Biochemist: How does a nanobody grip a helical surface where charged side chains, which are costly to strip of water, sit among nonpolar ones? That is the problem posed by this helicase-associated domain-containing protein from Prevotella.

The target sequence, possibly a single domain, is: MAEKKSRAEAWQDKYDALCAYVKVHRQFPDKKKEESRGLLNWWKYNKKRIKQGKMDQRRIEMLQKLSDMRDEAYIKF

The starting nanobody is: QVQLQESGGGLVQAGGSLRLSCAVSGITASEYVMYWYRQAPGKQRELVAIILKDGSTLYADSAKGRFTISRDNTKNTVYLQMDNLKPEDTAVYYCNAQRSGVDYWGQGTQVTVSS

Backbone model:
């Protein structure tokens, strides 16, 4: 049986992928581009969890650092 | 002990091709985001290409359409195929493995493109 990825591993994989995307493009994915839309949706999901108080402080700090890697002209809240 | 060892660099004429290899030991390359960077003399190190854990790839604008990053999990090795090389591609090329809290670098391999 193939070993299933843990929820923590899955979260980290998405974080690392979005981080890599921003290192290349200096902005979050465009919602109109299918190949990267999943990363944008993952970001939005995490923002919702922060608003709901369902996210630990370490991950909040990681997401803030990721967001700060964008050029300021592209930051939206 | 973690080791990233680049090879395959050398001297090549403009328009030519090279394939760089990054042999990885001590970690499993597919558990990391793998990067190629390059640094020309007197310039800052710049991103070239990325391969994610799931195998998807991202490229800097300077590399798009000419360079291809790939990974062979059976050999625990990452490659950078470089086609249509230009003198401005002359640099030391570095392999880099990143995961949250972890950052490993190779020693680099020289690529020199003559006109």
């Amino acid at each position: 049986m193939a070993e299933k990825k843990s929820r923590a591993e899955a979260w980290q994989d998405k974080y690392d992928a979005l981080c890599a995307y921003v290192k290349v493009h200096r902005q979050f994915p465009d919602k109109k581009k299918e190949e990267s839309r999943g990363l944008l949706n993952w970001w939005k999901y995490n923002k919702k969890r922060i608003k709901q108080g369902k996210m630990d402080q370490r991950r909040i700090e990681m997401l803030q650092k990721l967001s700060d890697m964008r050029d300021e002209a592209y930051i939206k809240f | 002990q973690v080791q990233l060892q680049e090879s395959g660099g050398g001297l090549v004429q403009a328009g030519g091709s090279l394939r760089l290899s990054c042999a990885v030991s001590g970690i499993t390359a597919s558990e990391y985001v793998m990067y190629w960077y390059r640094q020309a003399p007197g310039k800052q190190r710049e991103l070239v290409a990325i391969i994610l854990k799931d195998g998807s790839t991202l490229y800097a604008d300077s590399a798009k359409g000419r360079f291809t990053i790939s990974r062979d999990n059976t050999k625990n090795t990452v490659y950078l195929q470089m086609d249509n090389l230009k003198p401005e591609d002359t640099a030391v090329y570095y392999c880099n493995a990143q995961r949250s809290g972890v950052d490993y670098w190779g020693q680099g391999t020289q690529v020199t493109v003559s006109s």

Structural biologist: Every structure and outcome here is a computed view of the interface, with no laboratory measurement behind it. Numbering runs sequentially along each chain, not by an antibody scheme. The starting nanobody has no reliably predicted placement on the target.

Biochemist: Should leucine 52 to isoleucine, in CDR2, go into affinity maturation?

Structural biologist: No, it is predicted to undermine binding. The swap moves a branch closer to the backbone, but neither version docks convincingly, so contacts cannot explain the loss. The starting design remains the parent sequence.

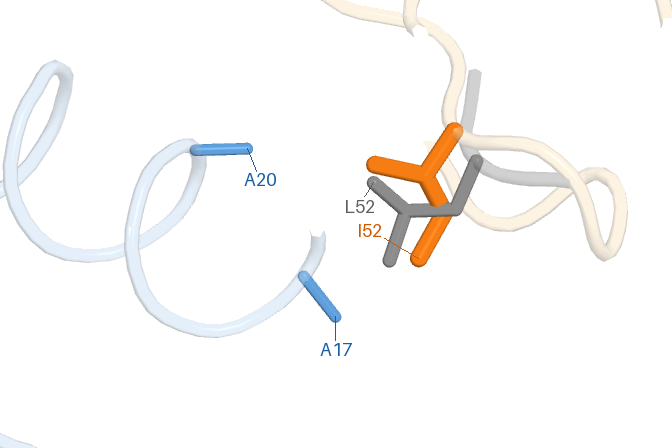
Leucine 52 to isoleucine with target Ala17 and Ala20, showing the old side chain in gray, the new in orange and target residues in blue. Dashes in these pictures mark polar contacts in a single prediction; the text counts only contacts that most of the models share.

Biochemist: What consequence does lysine 53 to threonine, also in CDR2, have?

Structural biologist: Predicted binding becomes stronger. The nanobody now finds a credible placement, with Thr53 grazing target Lys5 and Asp13. A short, neutral side chain may fit better there than a long, positive one. This variant becomes the parent sequence.

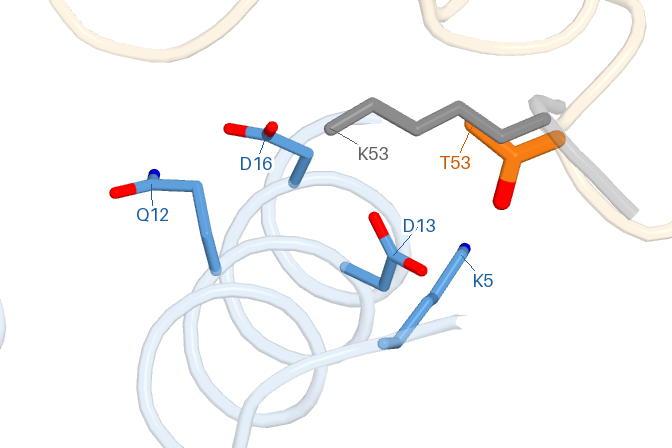
Lysine 53 to threonine, with target Lys5, Gln12, Asp13 and Asp16.

Biochemist: Does serine 100 to glycine, in CDR3, reduce predicted affinity?

Structural biologist: No, modelled affinity increases, and the swap is kept. Serine hydrogen-bonds to target Gln12 and rests against it. Glycine gives that up but retains the backbone hydrogen bond to target Asp16, while binder Arg99 gains a salt bridge with target Asp13. Losing the side chain may let the loop settle more comfortably.

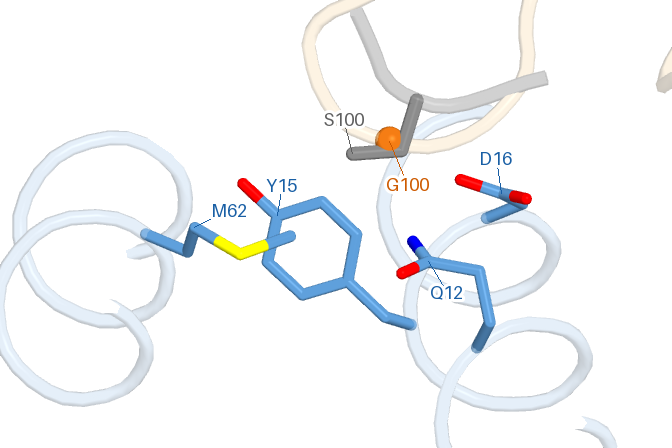
Serine 100 to glycine, with target Gln12, Tyr15, Asp16 and Met62.

Biochemist: Should leucine 52 to alanine, threonine 53 to valine and glycine 100 to arginine go forward together?

Structural biologist: No, they are predicted to undermine binding severely. In the parent sequence, Leu52 lies against target Ala17, Thr53 brushes Lys5 and Asp13, and Gly100 bonds to Asp16. The variant has no dependable placement. It trims a nonpolar contact, removes a hydroxyl and adds bulk at once, so no single swap can be blamed.

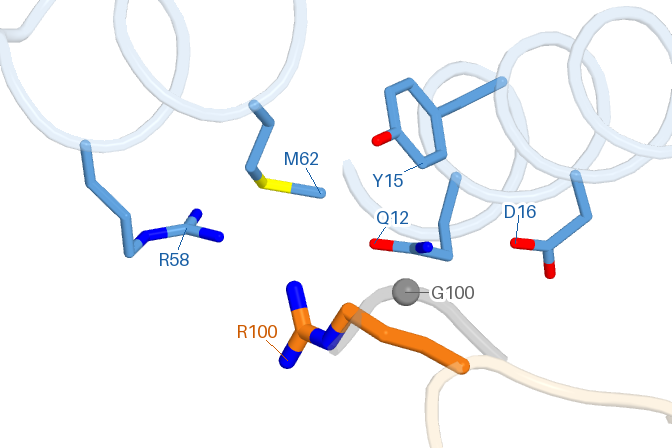
Glycine 100 to arginine, with target Gln12, Tyr15, Asp16, Arg58 and Met62.

Biochemist: What follows from glutamate 31 to arginine in CDR1, with glutamine 98 to threonine and glycine 101 to leucine in CDR3?

Structural biologist: Predicted binding strengthens, and all three join the parent sequence. Positions 31 and 101 previously make no lasting contact; now Arg31 forms a salt bridge with target Glu9, and Leu101 leans on target Met62. Position 98 trades a hydrogen bond to target Lys23 for a glancing touch on Asp16, and binder Arg99 loses its bridge to Asp13. Reversing the charge near Glu9 makes chemical sense, but the credit belongs to the set.

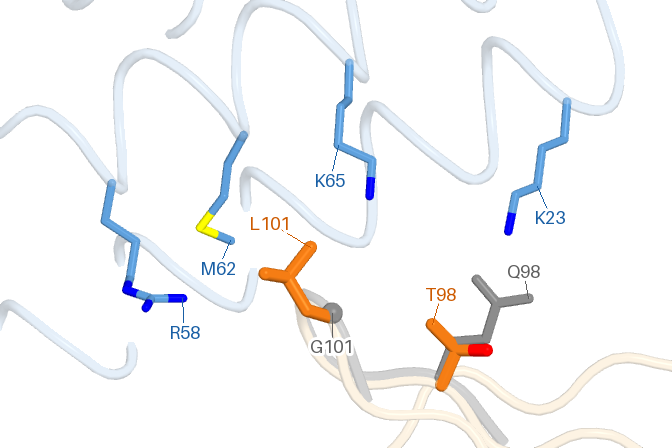
Glutamine 98 to threonine and glycine 101 to leucine, with target Lys23, Arg58, Met62 and Lys65.

Biochemist: Does tyrosine 35 to arginine, in CDR1, lower predicted affinity?

Structural biologist: Yes, computed affinity falls sharply, so tyrosine stays. It both hydrogen-bonds to target Lys23 and lies along it, whereas the arginine variant cannot be placed with confidence. Arginine probably sacrifices the ring's packing while bringing like charges together.

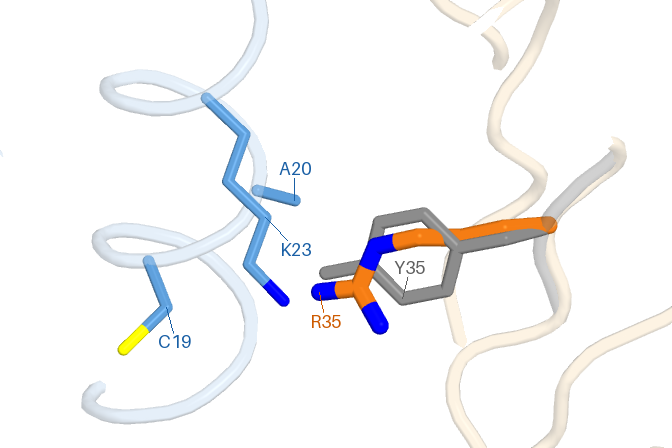
Tyrosine 35 to arginine, overlaid on the earlier design's pose, with target Cys19, Ala20 and Lys23.

Biochemist: Does leucine 101 to phenylalanine belong in the maturation round?

Structural biologist: It is optional; predicted binding is essentially unaffected. The ring keeps leucine's contact with target Met62 and reaches Lys65 too, for no evident gain. The parent sequence keeps leucine.

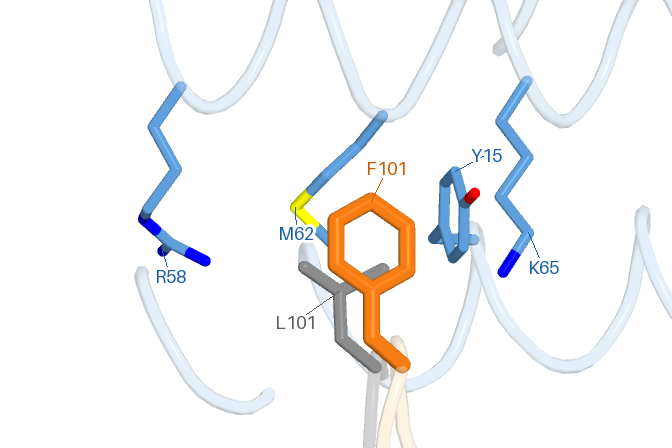
Leucine 101 to phenylalanine, with target Tyr15, Arg58, Met62 and Lys65.

Biochemist: What does leucine 101 to isoleucine do?

Structural biologist: Very little; modelled binding is about the same. Isoleucine loses the packing on target Met62 and finds no stable replacement, which suggests that contact contributes little. The swap is not adopted.

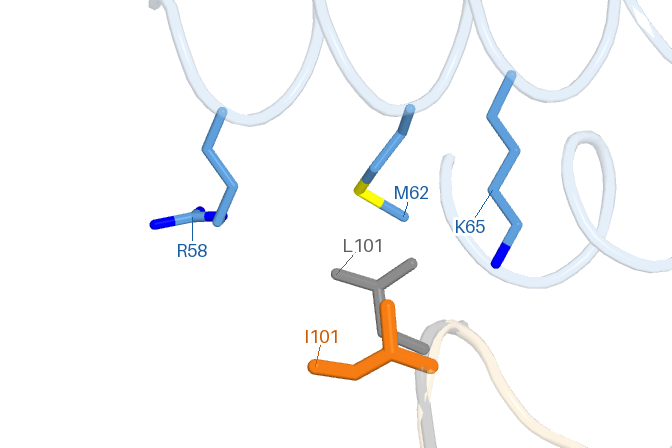
Leucine 101 to isoleucine, with target Arg58, Met62 and Lys65.

Biochemist: Does leucine 101 to alanine cost any predicted affinity?

Structural biologist: No, computed affinity holds steady. The contact with target Met62 disappears, while binder Arg99 regains its salt bridge to target Asp13, possibly compensating. Leucine stays, though this position appears tolerant of size.

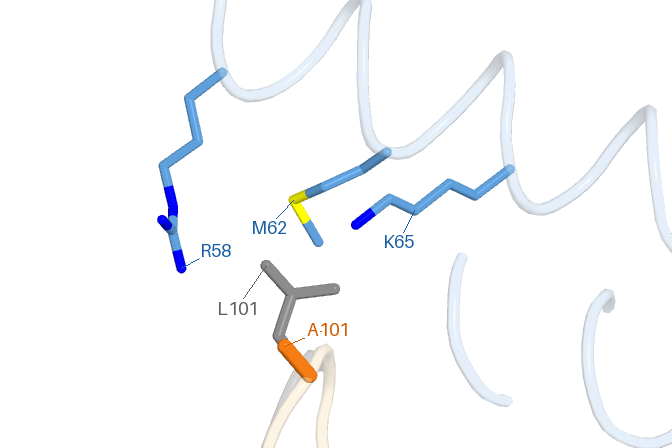
Leucine 101 to alanine, with target Arg58, Met62 and Lys65.

Biochemist: Should valine 33 to tyrosine, in CDR1, be carried into maturation?

Structural biologist: No, it is expected to damage binding badly. Valine sits against target Asp16, and with tyrosine the nanobody loses its defined placement. The ring is probably too large for the space beside that helix.

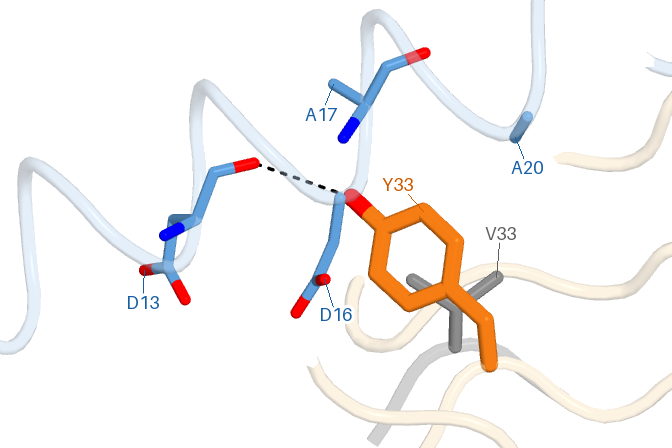
Valine 33 to tyrosine, with target Asp13, Asp16, Ala17 and Ala20.

Biochemist: What is the effect of leucine 58 to methionine, in CDR2?

Structural biologist: Predicted binding is effectively unchanged. Leucine covers target Ala20 and Val24; methionine does too, extending to Tyr21, and binder Tyr35 picks up Ala20. Either greasy side chain seems to suit this nonpolar patch. The parent sequence retains leucine.

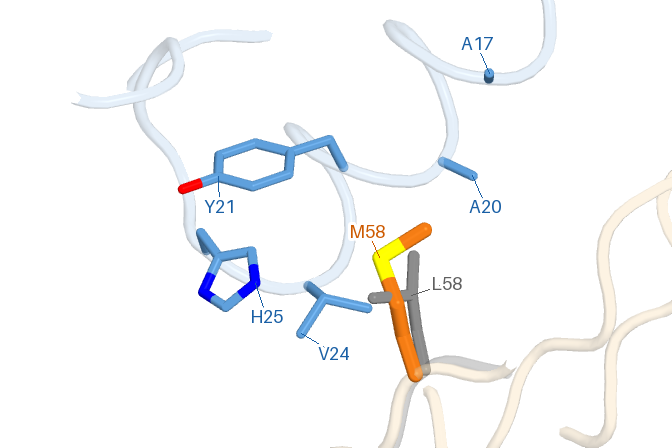
Leucine 58 to methionine, with target Ala17, Ala20, Tyr21, Val24 and His25.

Biochemist: Do leucine 52 to threonine, leucine 58 to isoleucine and threonine 98 to serine together reduce predicted affinity?

Structural biologist: Yes, modelled affinity drops steeply, and none is kept. Position 52 loses its packing on target Ala17. Ile58 still covers Ala20 and Val24, Ser98 skims Lys23 as well as Asp16, and binder Tyr35 gains contact with Ala20. Shortening Leu52 and making it polar is a plausible cause, but this variant does not isolate it.

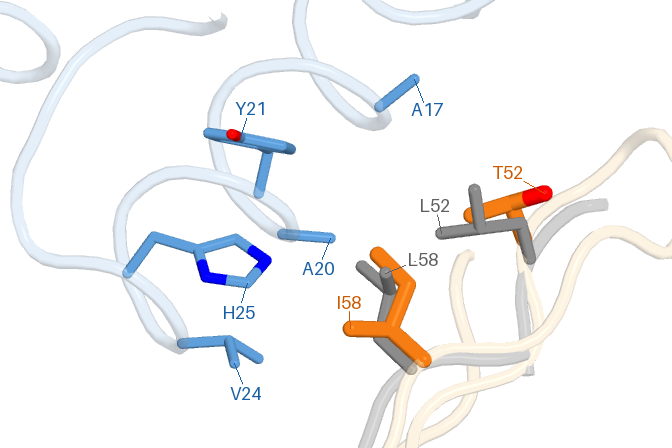
Leucine 58 to isoleucine and leucine 52 to threonine, with target Ala17, Ala20, Tyr21, Val24 and His25.

Biochemist: Should glycine 100 to phenylalanine go into the maturation round?

Structural biologist: No, predicted binding suffers greatly. Yet the backbone bond to target Asp16 survives, the ring meets Trp11, Gln12 and Met62, and binder Arg99 gains a salt bridge with target Glu9. These contacts do not explain the loss; accommodating a side chain may strain the loop.

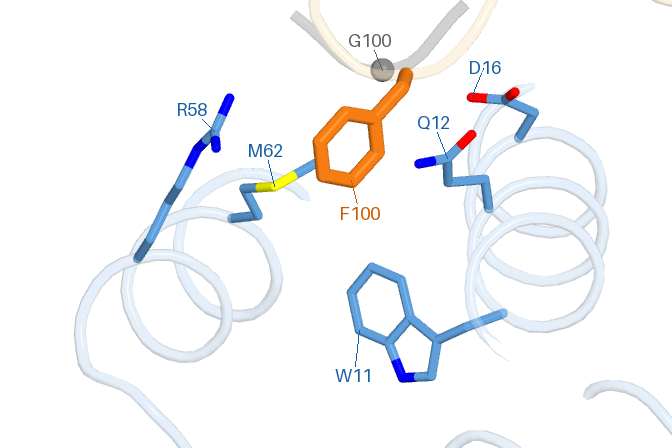
Glycine 100 to phenylalanine, with target Trp11, Gln12, Asp16, Arg58 and Met62.

Biochemist: What consequence does glycine 100 to glutamine have?

Structural biologist: Binding is predicted to become much weaker, so glycine stays. Glutamine preserves the backbone bond to target Asp16 and adds packing on Gln12 and Met62. Since serine, phenylalanine and glutamine all trail glycine, I infer that the loop needs glycine's compactness or backbone freedom.

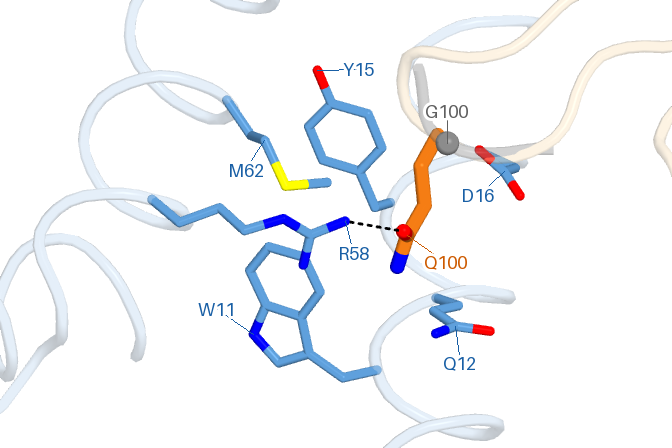
Glycine 100 to glutamine, with target Trp11, Gln12, Tyr15, Asp16, Arg58 and Met62.

Biochemist: Does valine 33 to histidine reduce predicted affinity?

Structural biologist: Yes, computed affinity falls a long way, and the swap is dropped. Valine's contact with target Asp16 gives way to an uncertain placement overall. Histidine could in principle hydrogen-bond to an aspartate, but, as with tyrosine, its ring probably crowds the site.

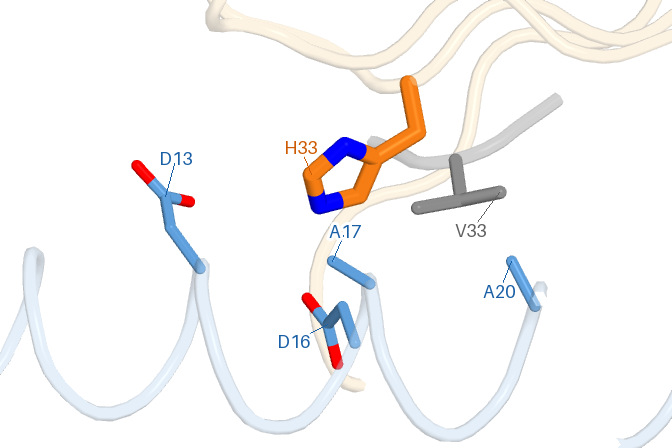
Valine 33 to histidine, with target Asp13, Asp16, Ala17 and Ala20.

Biochemist: Should valine 33 to alanine go into affinity maturation?

Structural biologist: Yes, it is predicted to boost binding, and it is kept. Alanine only grazes target Asp16, where valine presses against it, and binder Ile50 loses contact with target Val24. Given how both rings fare, a smaller side chain probably eases crowding beside the aspartate.

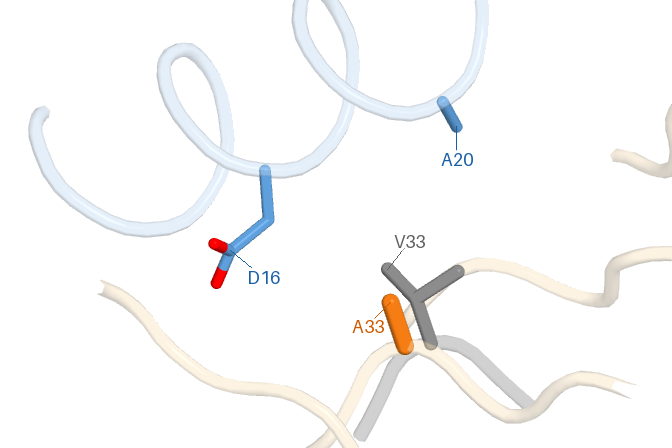
Valine 33 to alanine, with target Asp16 and Ala20.

Biochemist: Which design comes out best overall?

Structural biologist: That variant, which has a confidently modelled interface and is predicted to bind far better than the start. It carries Arg31, Ala33, Thr53, Thr98, Gly100 and Leu101.

Its sequence is: QVQLQESGGGLVQAGGSLRLSCAVSGITASRYAMYWYRQAPGKQRELVAIILTDGSTLYADSAKGRFTISRDNTKNTVYLQMDNLKPEDTAVYYCNATRGLVDYWGQGTQVTVSS

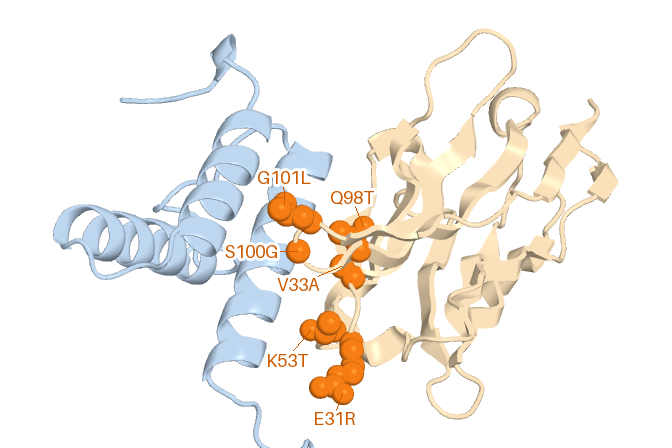
The final complex, with the target pale blue, the binder pale orange and side chains that differ from the start as orange spheres.

Biochemist: So what does this target want from a binder?

Structural biologist: The predictions favor nonpolar cover along its helix: binder Leu52 on target Ala17, Ile50 on Ala20, leucine or methionine at 58 on Ala20 and Val24, and framework Leu47 on Lys23 and Val24.

Polar partners flank that cover. Binder Tyr35 packs against and hydrogen-bonds to target Lys23, and Thr53 does likewise with Asp13. Arg31 pairs with target Glu9, although its benefit is never isolated. Binder Arg99 rests on target Gln12 and Leu101 on Met62 and Lys65, but position 101 accepts several nonpolar side chains.

Near target Asp16, the predictions favor small residues: alanine at binder position 33, and glycine at 100, bonding through its backbone. They argue against rings at 33, side chains at 100, arginine at 35 and, more tentatively, replacing Leu52. Extra contacts alone do not make a better predicted binder here.